Designing an antibody against a bacterial cyclophilin-like protein

The target is a bacterial cyclophilin-like domain-containing protein: MHIKFTIDGATVEAVLEDNPTARDFASMLPMTAKFEDFHSTEKISYLSRKLSTEGATADYEANVWDITYYVPWGNLAIFYREYRPSRDLIKLGRITTGREALLRSSSFTATIESVEK

The starting antibody Fv, numbered sequentially along each chain, is: VH: DVQLQESGPSLVKPSQTLSLTCSVTGDSISGDPWSWIRKFPGNRLEYMGYVLSEENNHYNPSLKSRISITRDTSKNQYYLDLNSVTTEDTATYYCANHHFEYWGQGTLVTVSA VL: DIVLTQSPATLSVTPGNSVSLSCRASQSIGSYLHWYQQKSHESPRLLIKYASELESGIPSRFSGSGSGTDFTLSINSVETEDFGMYFCQQLYSVQITFGGGTKLEIK

Every structure and binding effect described here is a computer prediction rather than a measurement.

What does light-chain L91F/S93D do in CDR-L3, where L91 hydrogen-bonds through its backbone to target W73 and S93 grazes target P72 and W73? It is predicted to be severely deleterious. No reliable bound pose emerges, so neither swap can be singled out.

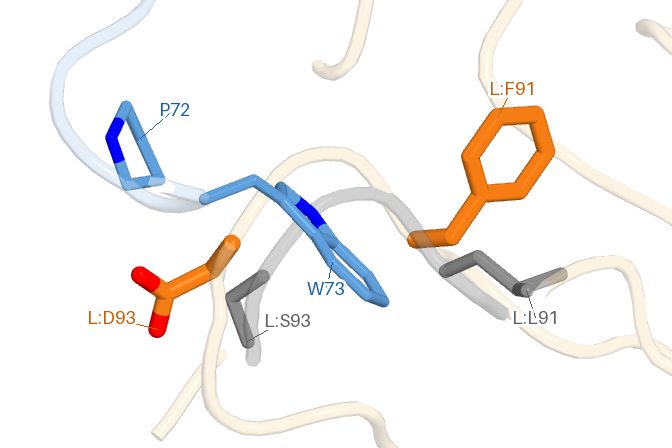
Light-chain L91F/S93D is shown near target P72 and W73, with old side chains gray, new ones orange and target residues blue. The close-ups each come from a single predicted structure, whose polar contacts are dashed; the description keeps to bonds found in a majority of the models.

In CDR-H2, heavy-chain Y50 rests against target W73, and S53 hydrogen-bonds to the backbone of target S48. How does Y50R/S53N fare? The predicted effect is strongly negative, and the binding mode becomes uncertain. Trading an aromatic partner of tryptophan for a charged one may be costly, though either swap could be responsible.

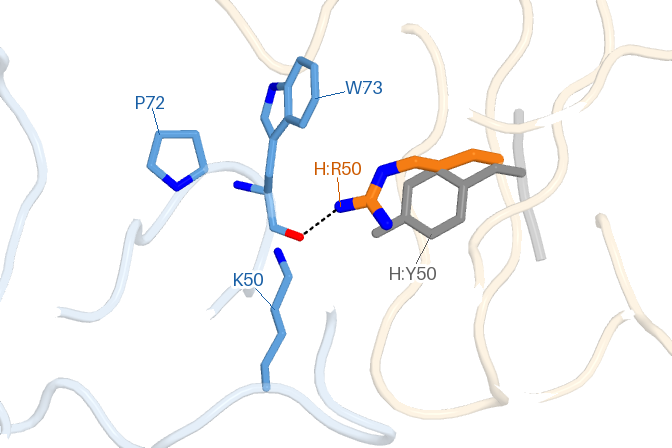
Heavy-chain Y50R is shown with target K50, P72 and W73.

Heavy-chain E55 in CDR-H2 only brushes target S48, R49 and K50. What if E55D is paired with light-chain L91I, at the backbone bond to target W73? The variant is predicted to weaken binding. D55 lies against target R49 and I91 keeps the bond, so the contacts do not explain the decline.

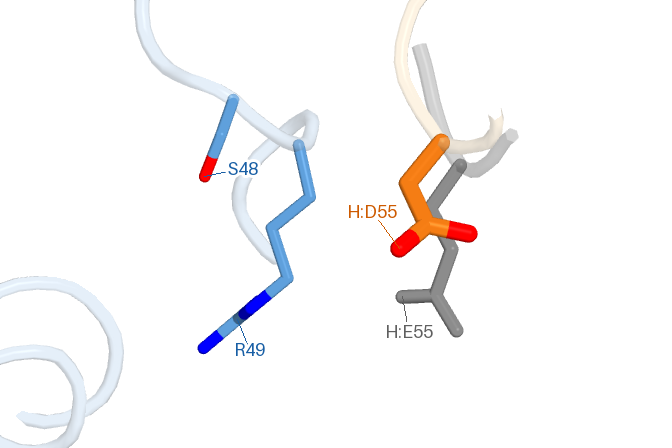
Heavy-chain E55D is shown with target S48 and R49.

What follows from heavy-chain L52F with light-chain E53N, when L52 in CDR-H2 sits against target Y46 and S48, and E53 in CDR-L2 hydrogen-bonds to target H39? The pair is predicted to be highly damaging and cannot be placed with confidence. Crowding by the ring or a poorer partner for the histidine might contribute.

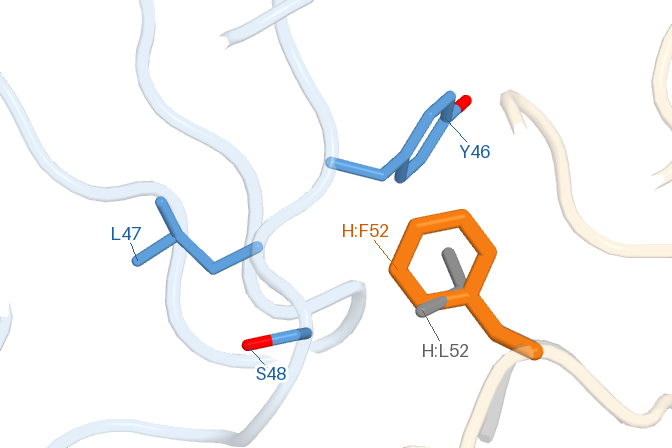
Heavy-chain L52F, laid onto the earlier design's pose, is shown with target Y46, L47 and S48.

How does light-chain L91F behave alone, at the backbone bond to target W73? It is predicted to be deleterious. The bond survives, leaving no evident cause. The loss is smaller than with L91F/S93D, which suggests that the aspartate added harm there.

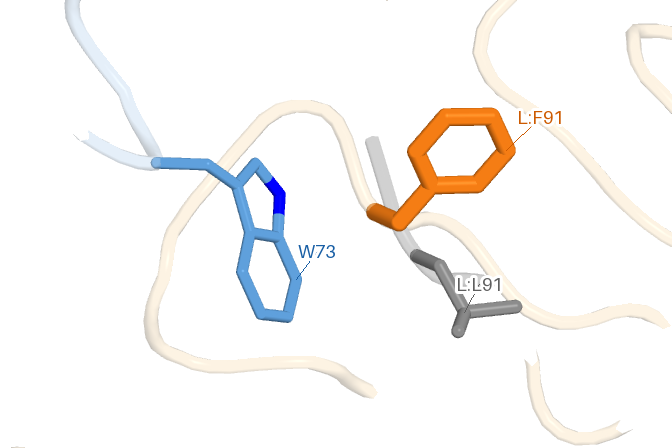
Light-chain L91F is shown with target W73.

Light-chain S31 in CDR-L1 makes only glancing contact with target R84. What does S31D bring? It is predicted to strengthen binding. D31 forms a salt bridge with target R84 and a hydrogen bond with target Y83, so a negative charge beside the arginine is the likely reason. Elsewhere, light-chain Y92 gains packing on target P72, while heavy-chain D32 and L52 lose packing on target K34 and S48, respectively. This variant becomes the working design.

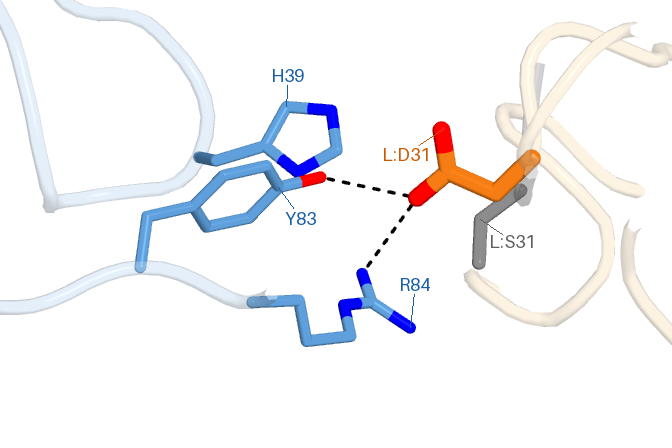
Light-chain S31D is shown with target H39, Y83 and R84.

Heavy-chain N56 in CDR-H2 hydrogen-bonds to the backbone of target L47. What happens when N56W joins light-chain L91I, at the bond to target W73? The predicted effect is negative. I91 keeps its bond, and W56 spreads over target Y46, S48, R49, K50 and G74. However, the bond to target L47 disappears, as does that from heavy-chain S53 to target S48. Broad packing may be a poor substitute for these backbone bonds.

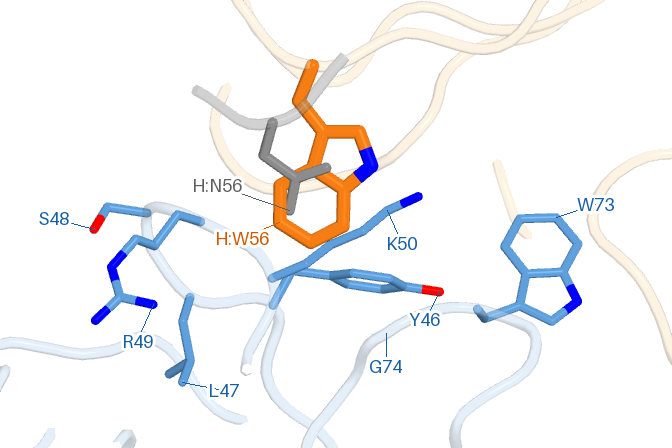
Heavy-chain N56W is shown with target Y46 through K50, W73 and G74.

What about heavy-chain N56D, again at the bond to target L47, with light-chain Y32R, where the CDR-L1 tyrosine lies against target F38 and Y70? Binding is predicted to weaken. D56 trades the backbone bond for a salt bridge with target K50, and R32 still touches both rings. Aspartate lacks asparagine's side-chain hydrogen-bond donor, and arginine may suit the rings less well, but the two effects cannot be separated.

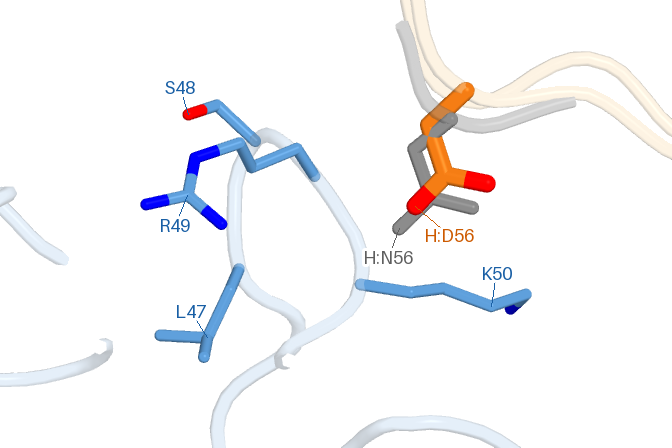
Heavy-chain N56D is shown with target L47, S48, R49 and K50.

How does heavy-chain N56Y with light-chain E53L compare, replacing the partner of target L47 and a glutamate that now just skims target H39? This variant is predicted to be severely damaging. With no dependable pose, the cause stays open.

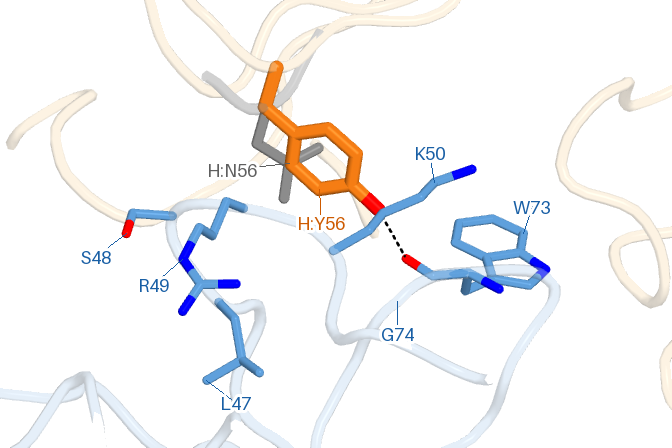
Heavy-chain N56Y is shown with target L47 through K50, W73 and G74.

In CDR-H3, heavy-chain H98 packs against and hydrogen-bonds to target Y46, while H99 hydrogen-bonds to target E36. What is the effect of H98M/H99K? It is predicted to be deleterious. K99 forms a salt bridge with target E36, and M98 touches target Y46 and W73 without the hydrogen bond. Losing that polar contact may outweigh the new charge pair.

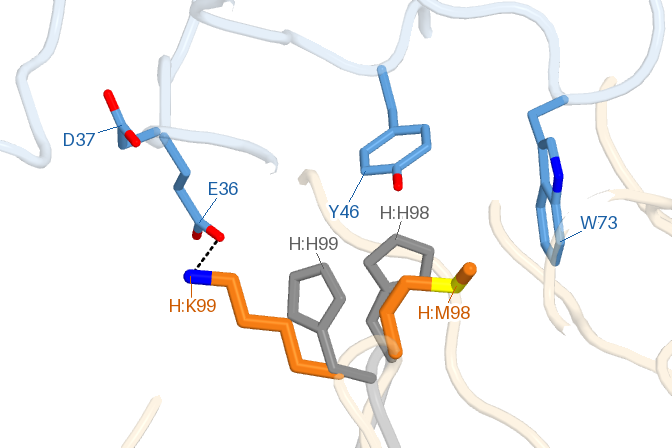
Heavy-chain H98M/H99K is shown with target E36, D37, Y46 and W73.

What does heavy-chain N56M do alone, at the bond to target L47? It is predicted to weaken binding greatly, and no convincing pose is found. Together with the other swaps here, this suggests that asparagine's small amide is particularly well matched to the target backbone.

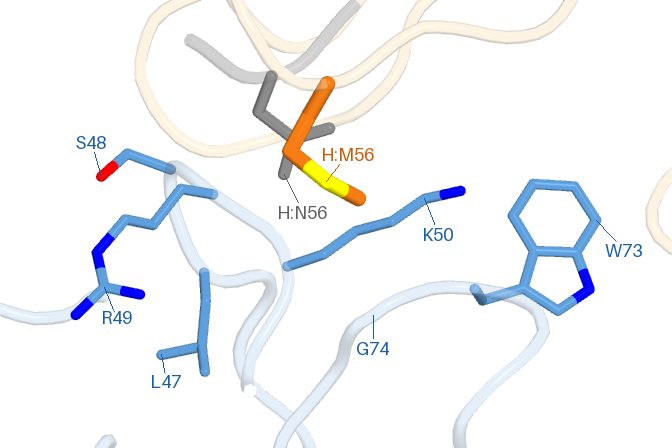
Heavy-chain N56M is shown with target L47 through K50, W73 and G74.

Light-chain L91 still bonds to target W73, and S93 now rests on target P72. How does L91T/S93G fare? The predicted effect is strongly negative, with no well-defined pose. A smaller side chain and a flexible glycine might loosen CDR-L3.

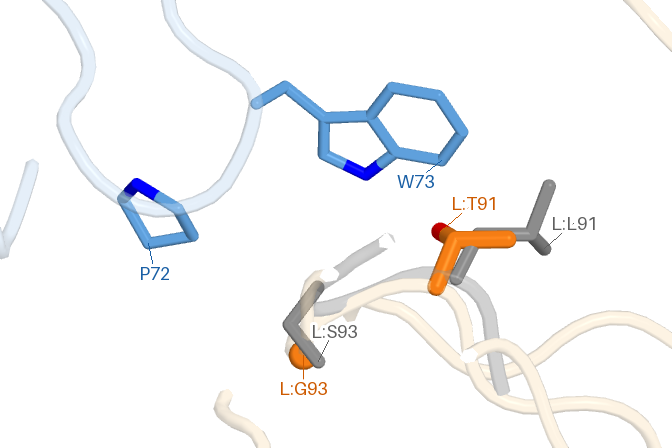
Light-chain L91T/S93G, laid onto the earlier design's pose, is shown with target P72 and W73.

Heavy-chain D32 in CDR-H1 forms a salt bridge with target K34 but sits near the like-charged target E36, and light-chain G30 in CDR-L1 has no lasting contact. What comes of heavy-chain D32Y with light-chain G30Y? The pair is predicted to be advantageous. Y32 packs against target K34, Y30 packs against target R87, and heavy-chain S30 gains a backbone hydrogen bond to target K34, although light-chain D31 loses its bond to target Y83. Relieved repulsion and rings laid along long basic side chains could both help. Both swaps enter the working design.

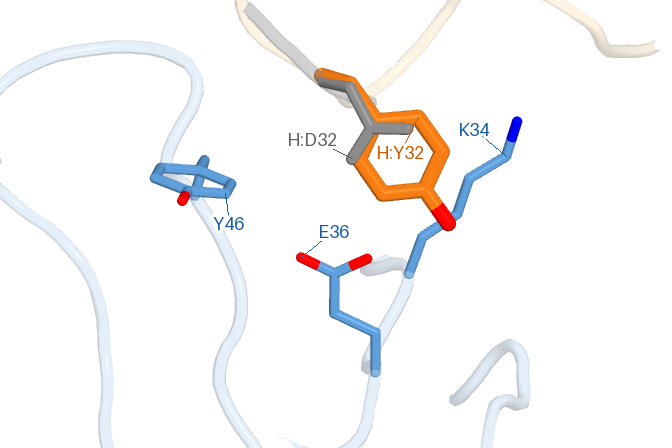
Heavy-chain D32Y is shown with target K34, E36 and Y46.

What if heavy-chain H99K is combined with light-chain Y92K, when H99 touches and hydrogen-bonds to target E36, and Y92 bonds to target D88 and, through its backbone, to target Y70? This is predicted to be beneficial. K99 forms a salt bridge with target E36, and K92 keeps only the backbone bond. Light-chain Y30 takes over the bond to target D88, while light-chain D31 gains one to target H39. The charge pair plausibly helps, but it also appeared in H98M/H99K, so neither swap earns sole credit. The working design takes both.

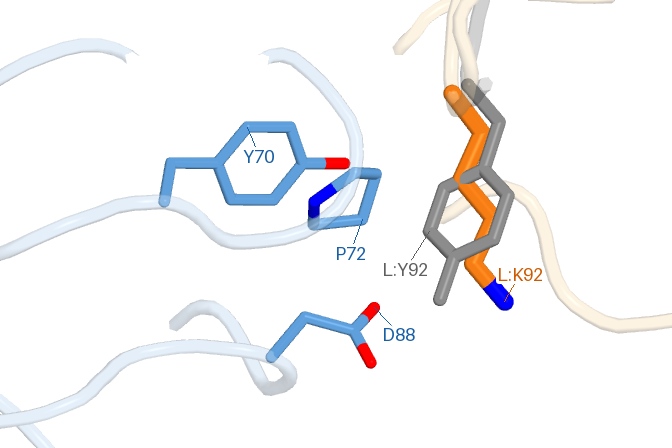
Light-chain Y92K is shown with target Y70, P72 and D88.

Light-chain Y50 in CDR-L2 lies against target F38 and H39, while Q95 in CDR-L3 makes no stable contact. What does Y50S/Q95P do? It is predicted to be damaging. S50 hardly reaches target H39, P95 gains no contact, and light-chain E53 loses its bond to that histidine. Lost aromatic packing is a likely cost, which a new salt bridge from light-chain K92 to target D88 does not offset.

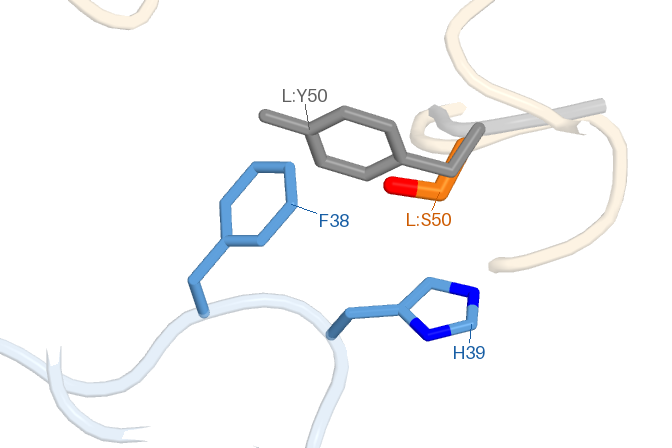
Light-chain Y50S is shown with target F38 and H39.

Heavy-chain N57 in CDR-H2 has no regular target partner. How does N57Y fare with light-chain L91F, at the bond to target W73? The variant is predicted to be neutral. Y57 finds no partner either, while F91 keeps its bond and reaches target F38, and light-chain E53 loses its bond to target H39. The added packing may help explain why phenylalanine is tolerated in this setting. The working design stays unchanged.

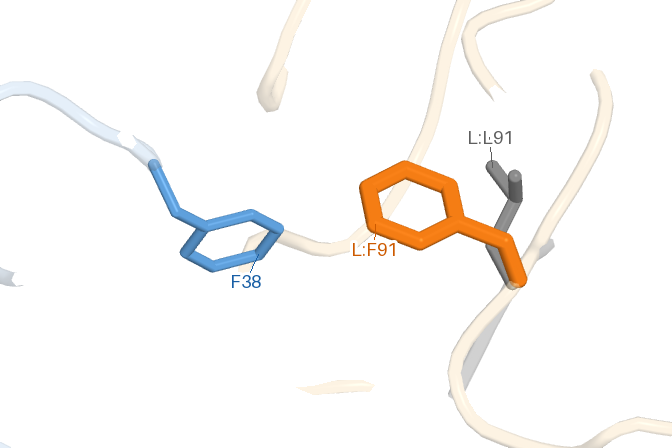
Light-chain L91F is shown with target F38.

The best design carries heavy-chain D32Y/H99K and light-chain G30Y/S31D/Y92K, and is predicted to bind far better than the start, with a confidently modelled interface: VH: DVQLQESGPSLVKPSQTLSLTCSVTGDSISGYPWSWIRKFPGNRLEYMGYVLSEENNHYNPSLKSRISITRDTSKNQYYLDLNSVTTEDTATYYCANHKFEYWGQGTLVTVSA VL: DIVLTQSPATLSVTPGNSVSLSCRASQSIYDYLHWYQQKSHESPRLLIKYASELESGIPSRFSGSGSGTDFTLSINSVETEDFGMYFCQQLKSVQITFGGGTKLEIK

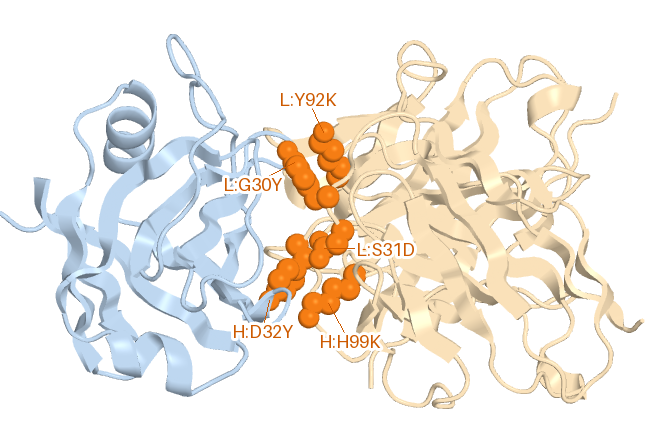
The whole final complex is shown with the target pale blue, the binder pale orange and side chains that differ from the start as orange spheres.

For this target, the predictions favor an acid at light-chain 31 facing target R84, the only gain traced to a single swap. As pairs, they favor tyrosines at heavy-chain 32 and light-chain 30, against target K34 and R87, and lysines at heavy-chain 99 and light-chain 92, the former facing target E36.

They also favor keeping small polar residues, heavy-chain N56 and S53, on the backbone of target L47 and S48, and heavy-chain H98 beside target E36 and Y46. The target's rings are served by aromatic and nonpolar side chains: light-chain Y32 and Y50 on target F38, heavy-chain P33 and L52 on target Y46, and heavy-chain Y50 with light-chain V94 and I96 on target W73. The predictions argue against replacing heavy-chain N56 and, less directly, against altering light-chain L91 and S93 or removing either chain's Y50. Extra packing or a new salt bridge is not enough reason to give up an existing backbone hydrogen bond.